Mutating a nanobody against a multi-ubiquitin domain-containing protein

The target was a multi-ubiquitin domain-containing protein from Sphingomonadaceae.

Target sequence: MSSNPTTFHGEPGDRKPVDWDDSSELHLHEDNGGVLHRFKTIRRGTLAELIDVVMDLPEDEQPRYSIQKAGDHRLEIGEIRALFSRPDFPGNKG

Starting nanobody, numbered sequentially: QVQLQESGGGLVQAGGSLRLSCAASGNTFRVLIVGWYRQAPGKEREFVAAIYVPGDTNYADSVKGRFTISRDNAKNTVYLQMNSLKPEDTAVYYCASNSGRYWGQGTQVTVSS

Modelled complex:
């Protein structure tokens, strides 16, 4: 039995610094309706570089992509958008 | 921050061939999808062909079998080989990245009968 359920709270830019240079992979979802998701590795780069790439895509195409960080941590579009919106994001937001 | 420059357009007789080039510069790491679109006078812009970083391609039905898109990653350049050209292919051809996020200025292709 889990004794520590995660509760979401509004959290501005006071979070622990993000390792924007973390080595990551950009993945494309091959099939939205399948039982097992297939992913194709599109590009390798730093976390910041890959977020920049995804956010440069048309909004309706963005959810087809995810970012796999080192280890087993995978970022989906909601998390990618949140990271992009951080004041400390190093890329050019326009 | 990505610049796209088309070249290779011109005047050609029906049945002929042309090869268009789209050279990307600037932050080319952002470029995952490069596509060609075309617009004839008085008509809406239409999709022609696209190529993705993994090499997958997609073509409009009207050009399938006649046009081939390819990429030279070392030169950050995408090519559109247009064969068996018809007067209906006359248009300004535009290179675009990431489904229309960045656009080139266009190159005129005119196919005479």
């Amino acid at each position: 039995m889990s004794s520590n359920p995660t509760t979401f709270h509004g959290e501005p830019g006071d979070r622990k610094p993000v390792d924007w240079d973390d080595s990551s992979e950009l993945h494309l979802h091959e099939d939205n309706g399948g039982v097992l998701h297939r992913f194709k590795t599109i590009r390798r780069g730093t976390l910041a570089e890959l977020i920049d790439v995804v956010m440069d895509l048309p909004e309706d195409e963005q959810p087809r992509y995810s970012i796999q960080k080192a280890g087993d941590h995978r970022l989906e579009i909601g998390e990618i958008r949140a990271l992009f919106s951080r004041p400390d994001f190093p890329g050019n937001k326009g | 921050q990505v610049q796209l420059q088309e070249s290779g357009g011109g005047l050609v007789q029906a049945g002929g061939s042309l090869r268009l080039s789209c050279a990307a510069s600037g932050n080319t790491f952002r470029v995952l999808i490069v596509g060609w679109y075309r617009q004839a006078p008085g008509k809406e812009r239409e999709f022609v062909a696209a190529i993705y970083v993994p090499g997958d391609t997609n073509y409009a039905d009207s050009v399938k079998g006649r046009f081939t898109i390819s990429r030279d990653n070392a030169k950050n350049t995408v090519y559109l080989q247009m064969n068996s050209l018809k007067p209906e292919d006359t248009a300004v051809y535009y290179c675009a990245s990431n489904s229309g996020r960045y656009w080139g200025q266009g190159t005129q292709v005119t196919v005479s009968s």

Every structure and outcome here reflects a computer prediction of the interface, not a lab measurement.

Mutant 1 combined I33T and Y102A. The binder's Ile33 (CDR1) had only grazed target Tyr65, while Tyr102 (CDR3) lay against target Asp56 and hydrogen-bonded to it. Predicted binding suffered, so the starting design remained the parent sequence. No reliable pose emerged. Losing the tyrosine's contacts seemed the likelier cause, but the mutations were not tested separately.

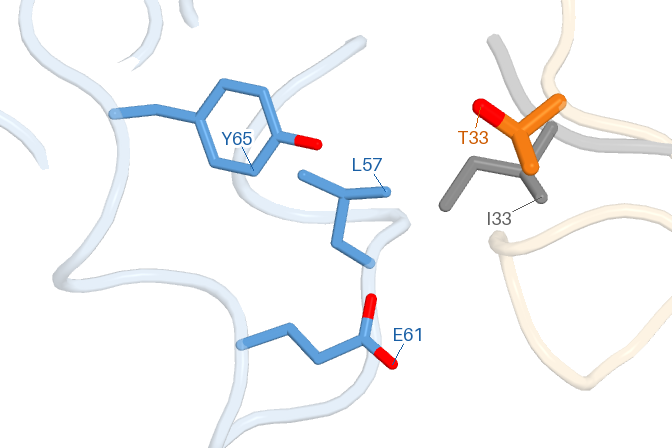
I33T overlaid on the parent's pose near target Leu57, Glu61 and Tyr65, with the old side chain gray, the new one orange and target residues blue. Dashes in these pictures mark polar contacts in a single prediction; the text follows the consensus of the predictions, so the two can differ.

Mutant 2 carried R101K in CDR3, where arginine had formed a salt bridge with Asp56 on a target helix. It was predicted to bind much like the parent sequence and was not kept. Lysine preserved both the packing and the bridge, as might be expected of another long, positive side chain.

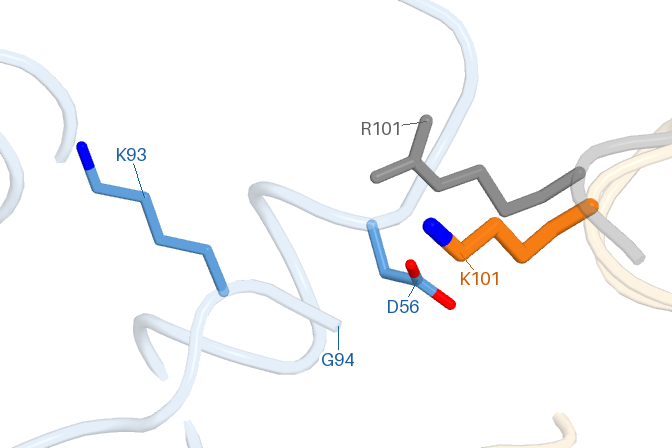
R101K with target Asp56, Lys93 and Gly94.

Mutant 3 carried F29G, removing a CDR1 ring that had rested against target Arg43, Glu49, Leu50 and Val53. With glycine introduced, computed affinity fell, and the mutation was dropped. The binder could not be placed with confidence. Glycine probably left this partly hydrophobic patch uncovered and made the loop more flexible.

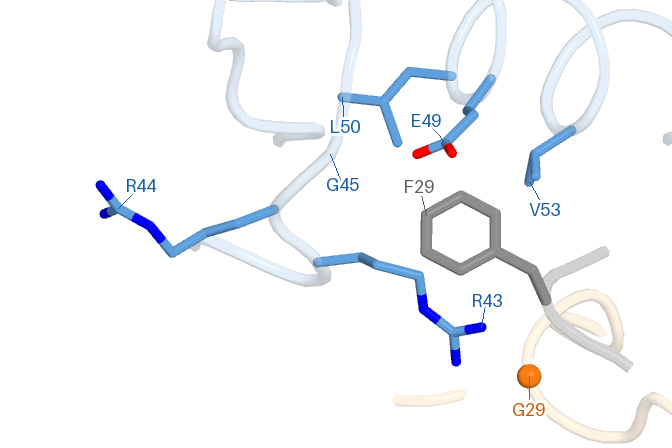
F29G with target Arg43, Glu49, Leu50 and Val53.

Mutant 4 carried R101T, taking away the charge that had paired with target Asp56. Following this mutation, modelled binding was essentially unchanged, and the parent sequence stayed. Threonine hydrogen-bonded to that aspartate's backbone, and binder Arg30 gained contact with target Val53, which may have offset the missing salt bridge.

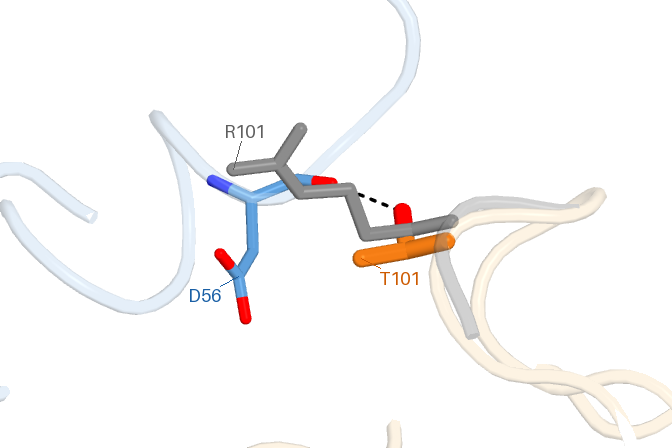
R101T with target Asp56.

Mutant 5 combined D56Y and S99K. The binder's own Asp56 (CDR2) had formed a salt bridge with target Lys40, and Ser99 (CDR3) a hydrogen bond with target Glu61. Predicted binding improved, and this became the parent sequence. Tyr56 leaned on target Leu28, while Lys99 made a salt bridge with Glu61 despite the target's positive Arg64 nearby. The hydrophobic contact, the new charge pair or both could have been responsible.

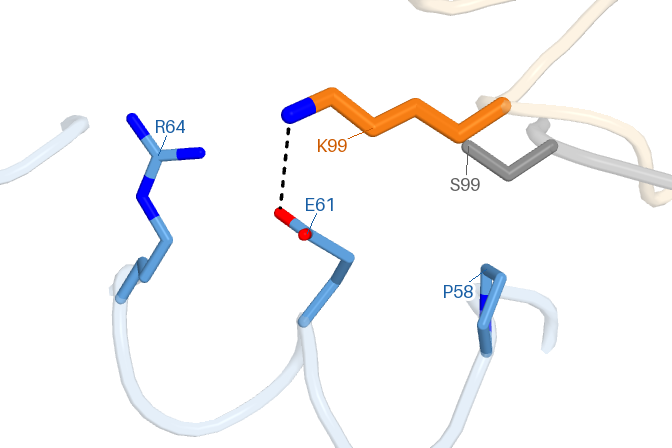
S99K with target Pro58, Glu61 and Arg64.

Mutant 6 carried L32V in CDR1, where leucine had touched target Leu26, Ile42, Arg43, Val53, Leu57 and Tyr65. It was predicted to bind far more tightly and became the parent sequence. Valine reached only Ile42 and Tyr65, but binder Tyr52 now met target Ile42, and binder Arg101 met target Pro58. Leucine may have been too bulky here, with the shorter valine letting the neighbouring loops settle onto the target.

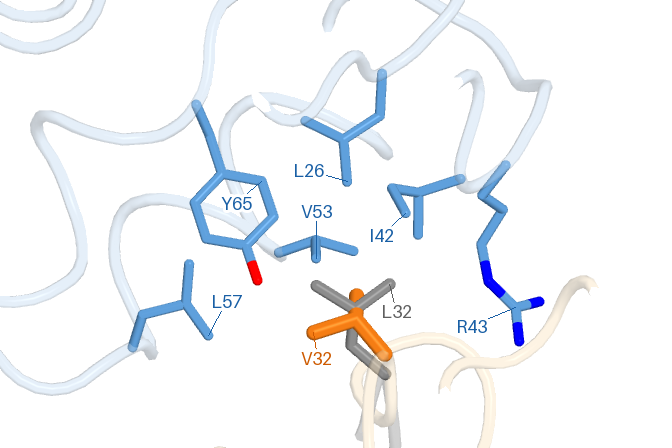
L32V with target Leu26, Ile42, Val53, Leu57 and Tyr65.

Mutant 7 combined R101Y and Y102M. Both original residues had hydrogen-bonded to target Asp56, and the arginine also supplied a salt bridge to it and touched target Pro58. With these mutations introduced, expected affinity fell sharply, and neither was kept. No dependable pose was found. The pair removed a positive charge and replaced the hydrogen-bonding group at 102, plausibly leaving the aspartate poorly partnered.

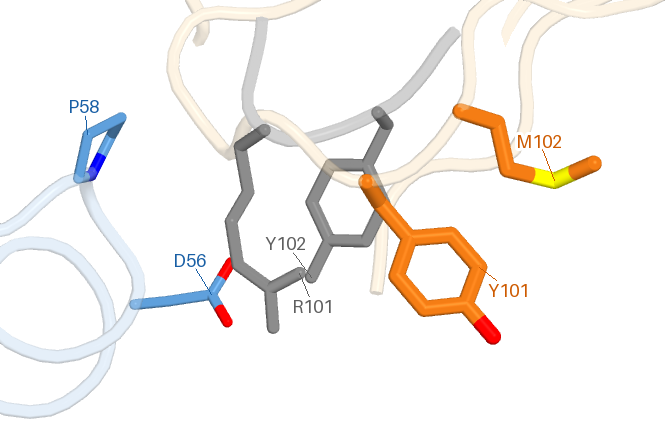
R101Y and Y102M overlaid on the parent's pose near target Asp56 and Pro58.

Mutant 8 combined V31I and Y56D. Val31 (CDR1) had made a backbone hydrogen bond to target Arg43, and Tyr56 by now rested on target Lys40 and Ile42. Following these mutations, the complex showed about the same predicted binding, so the parent sequence stayed. Ile31 kept the backbone bond, and the restored aspartate paired with Lys40. Binder Tyr52 also gained contact with Lys40, while Lys99 lost its bridge to target Glu61, so gains and losses may have cancelled.

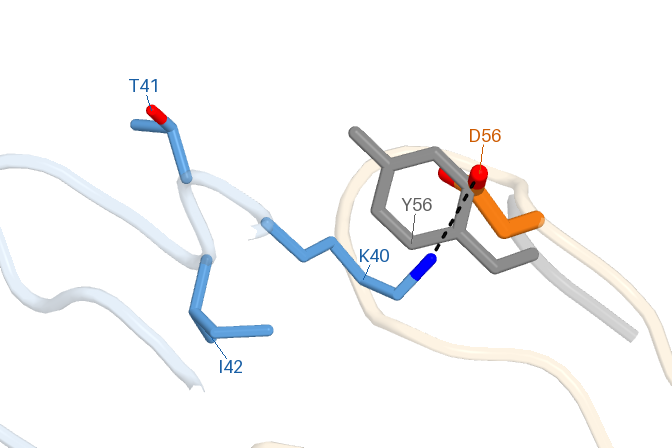
Y56D with target Lys40, Thr41 and Ile42.

Mutant 9 combined F29Y and N98E. Phe29 had nestled among target Arg43, Glu49, Leu50 and Val53, and Asn98 (CDR3) against target Leu57. Computed binding suffered badly, and the pair was discarded. With no trustworthy pose, the cause was uncertain: the added hydroxyl may not have fitted, or the glutamate may have been repelled by the target's acidic Asp56 and Glu61.

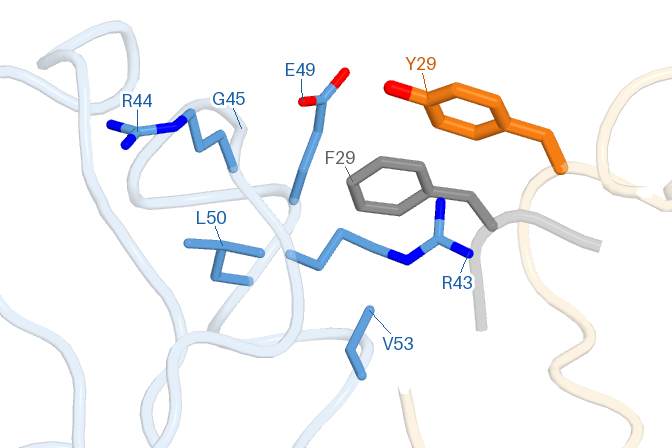
F29Y overlaid on the parent's pose near target Arg43, Glu49, Leu50 and Val53.

Mutant 10 combined F29I and V53P. Both Phe29 and the binder's Val53 (CDR2) had touched target Arg43. The mutant was predicted to bind far more loosely and was set aside. Its position on the target was unresolved. Isoleucine lacks the ring's broad, flat face, and proline could have distorted CDR2.

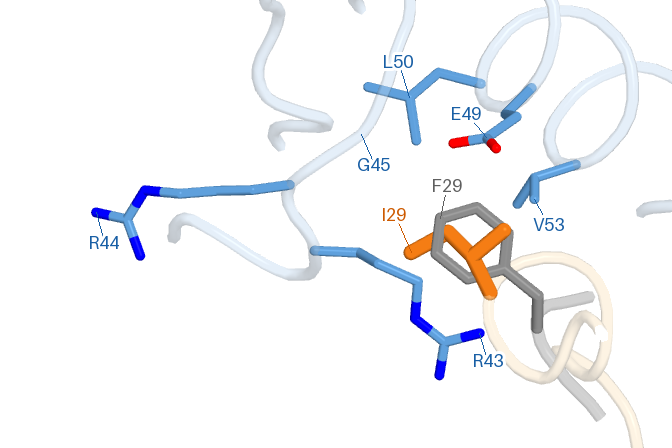
F29I with target Arg43, Glu49, Leu50 and Val53.

Mutant 11 combined R101K and Y102W at the CDR3 pair that had held target Asp56. With both introduced, modelled affinity fell steeply, and the parent sequence stayed. Each new residue merely brushed the aspartate, without the hydrogen bonds or salt bridge. Since R101K alone had been tolerated, the bulky tryptophan was the stronger suspect, although that earlier test used a different parent.

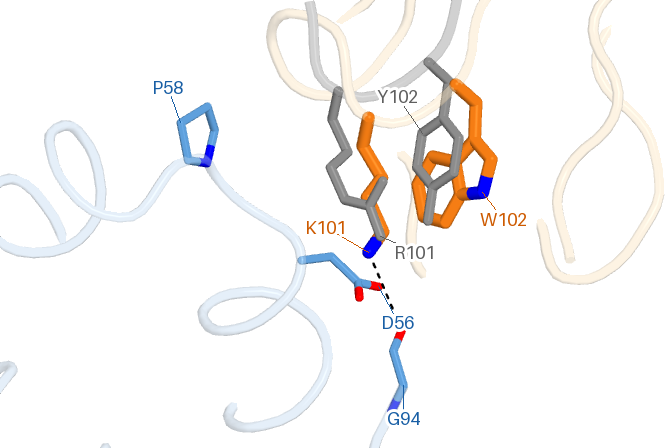
R101K and Y102W with target Asp56, Pro58 and Gly94.

Mutant 12 carried Y52L in CDR2, where tyrosine had covered target Leu28 and Ile42. Following this mutation, the complex showed impaired predicted binding, so tyrosine stayed. Leucine touched target Leu28 and Lys40 but missed Ile42, and binder Lys99 lost its salt bridge. An aromatic ring probably spanned these hydrophobic strand residues better.

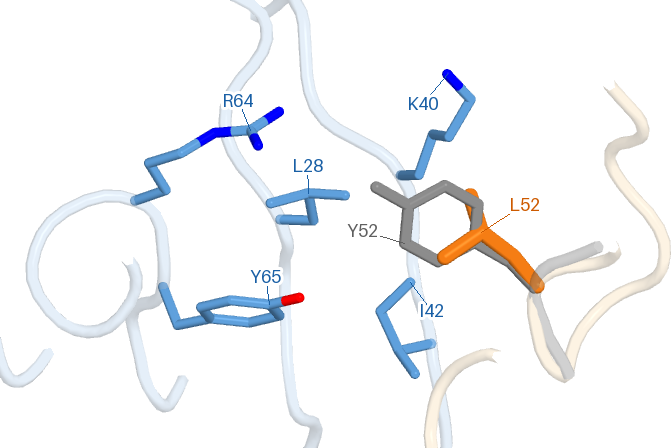
Y52L with target Leu28, Lys40 and Ile42.

Mutant 13 combined P54L and Y56T in CDR2. Both original residues had lain against target Ile42, and the tyrosine also against target Lys40. Predicted binding suffered heavily, and both mutations were dropped. Leu54 touched target Thr41 and Ile42, but Thr56 reached only Lys40. Binder Val32 and Arg101 also lost contact with target Tyr65 and Pro58, respectively, suggesting a shift that spread beyond CDR2.

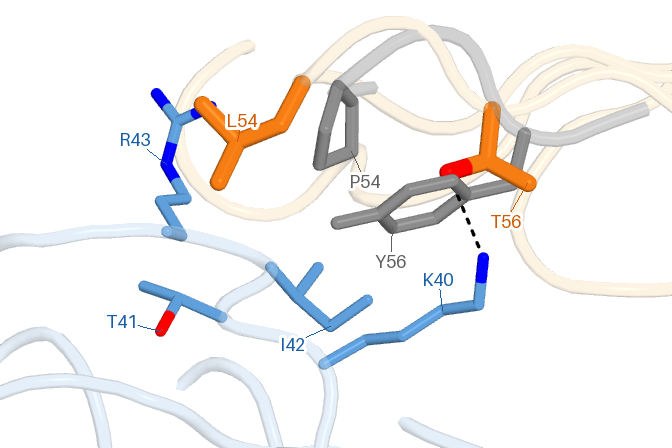
P54L and Y56T with target Lys40, Thr41 and Ile42.

Mutant 14 combined V32L and Y52F. Val32 had touched target Ile42 and Tyr65, and Tyr52 target Leu28 and Ile42. The mutant was expected to bind much more loosely and was not kept. Phe52 retained the ring's contacts and Leu32 regained its wider reach, but binder Phe29, Pro54 and Arg101 each lost some packing. This fitted the idea that leucine propped the interface apart, though the missing hydroxyl at 52 may also have mattered.

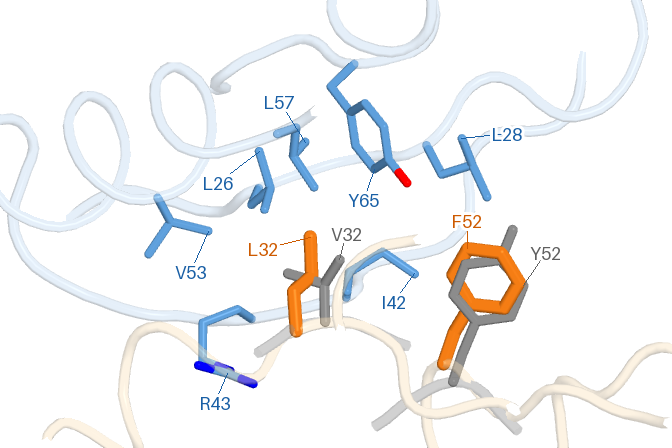
V32L and Y52F with target Leu26, Leu28, Ile42 and Tyr65.

Mutant 15 combined F29Y and P54D. Phe29 had sat between target Arg43 and the adjacent helix, and Pro54 on target Ile42. With these mutations introduced, computed affinity dropped a long way, and the parent sequence stayed. No convincing pose resulted. Either the added hydroxyl or a charge beside the hydrophobic Ile42 could have been costly.

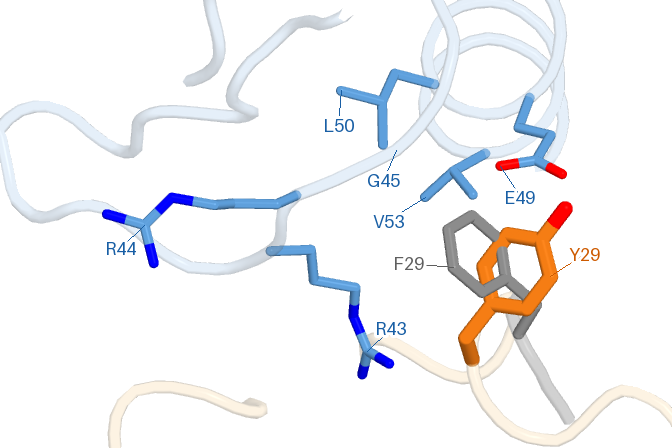
F29Y with target Arg43, Gly45, Glu49 and Leu50.

Mutant 16 combined F29Y and Y56E, altering the same CDR1 ring along with the tyrosine that had covered target Lys40 and Ile42. Following these mutations, modelled binding was severely impaired, and neither was kept. Again the binder had no reliable placement. Every mutant containing F29Y had behaved this way, which cast suspicion on the hydroxyl without isolating it.

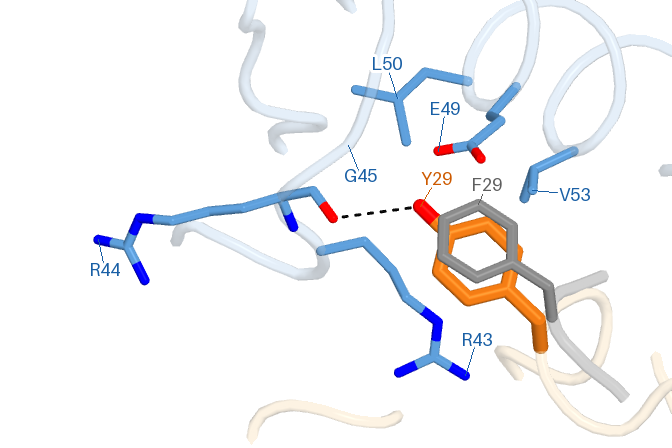
F29Y with target Arg43, Glu49, Leu50 and Val53.

Mutant 17 combined R30K and Y52F. Arg30 (CDR1) had formed salt bridges with target Asp52 and Asp56, while Tyr52 lay on target Leu28 and Ile42. Predicted binding suffered, so the parent sequence stayed. Lys30 still touched target Asp56 but bridged neither aspartate. Phe52 kept the ring's contacts, and binder Val32 lost target Tyr65. Arginine's broad charged tip probably suited the aspartate pair better, although Y52F could have contributed.

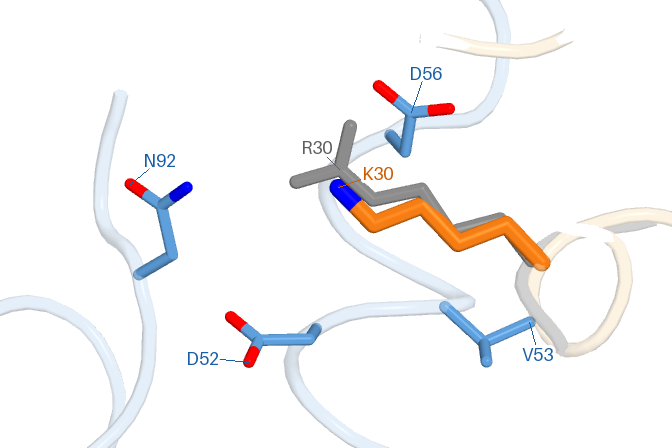
R30K with target Asp52, Val53 and Asp56.

Mutant 18 carried Y56D alone, removing the ring from target Lys40 and Ile42. It was predicted to bind far more weakly and was discarded. The aspartate formed a salt bridge with Lys40 but did not reach Ile42, suggesting that aromatic packing was worth more than the charge pair. The same mutation had been tolerated alongside V31I, so Ile31 may have compensated, though its own contacts did not show how.

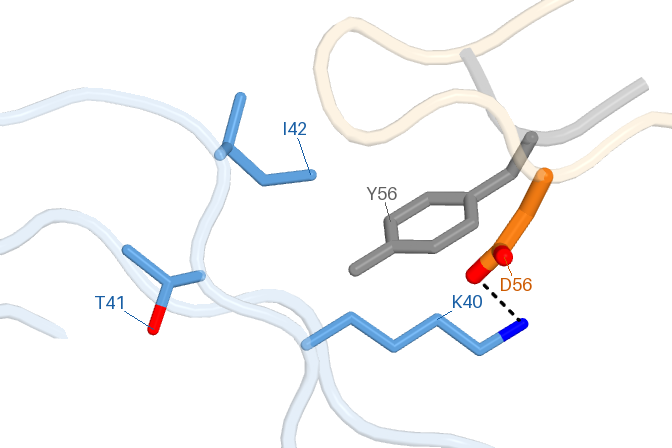
Y56D with target Lys40, Thr41 and Ile42.

Mutant 19 carried V53I in CDR2, where the binder's valine had leaned on target Arg43. With isoleucine introduced, predicted affinity held roughly steady, and valine was retained. The contact persisted, so the extra carbon apparently fitted without adding much.

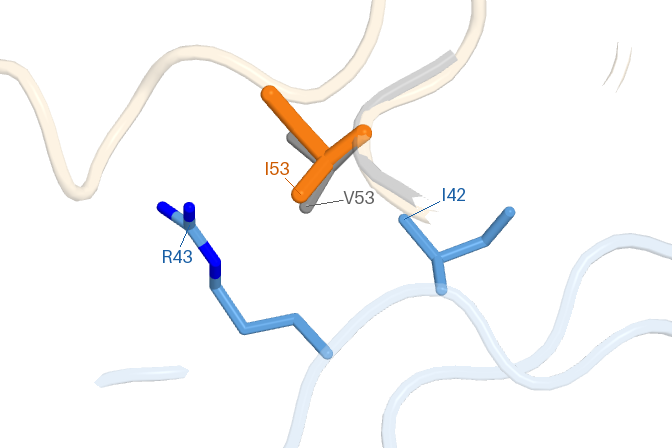
V53I with target Ile42 and Arg43.

The best design overall was mutant 6, which carried L32V, D56Y and S99K. Its interface was modelled with confidence, and its predicted binding was far better than the starting nanobody's.

Final sequence: QVQLQESGGGLVQAGGSLRLSCAASGNTFRVVIVGWYRQAPGKEREFVAAIYVPGYTNYADSVKGRFTISRDNAKNTVYLQMNSLKPEDTAVYYCASNKGRYWGQGTQVTVSS

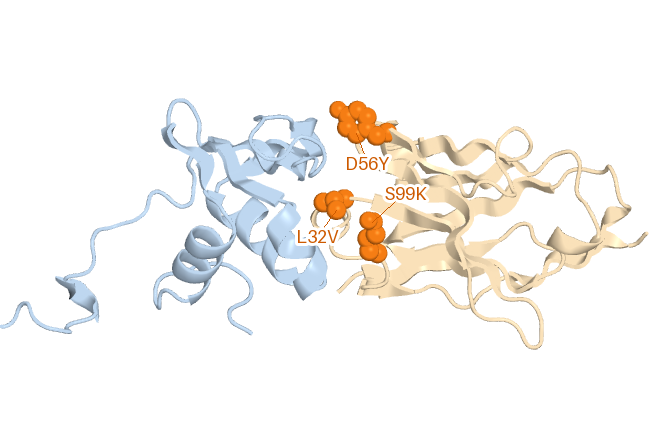
The final complex, with the target pale blue, the binder pale orange and the side chains changed by L32V, D56Y and S99K as orange spheres.

In CDR1, the predictions favored a compact hydrophobic residue at 32, where valine beat leucine despite touching less of the target. They also favored Phe29 against the patch around target Leu50, and Arg30 across target Asp52 and Asp56. In CDR2, they favored tyrosines at 52 and 56, together with Pro54, covering target Leu28, Lys40 and Ile42, while binder position 53 accepted valine or isoleucine. In CDR3, the favored design met the target's acidic residues with Tyr102 on Asp56 and Lys99 on Glu61. Position 101 tolerated lysine or threonine, at least in the starting design.

Among single mutations, the predictions argued against glycine at binder position 29, leucine at 32 or 52, and aspartate on its own at 56. On the less direct evidence of paired mutations, they also discouraged tyrosine or isoleucine at 29, lysine at 30, acidic residues at 54 or 98, and replacing Tyr102.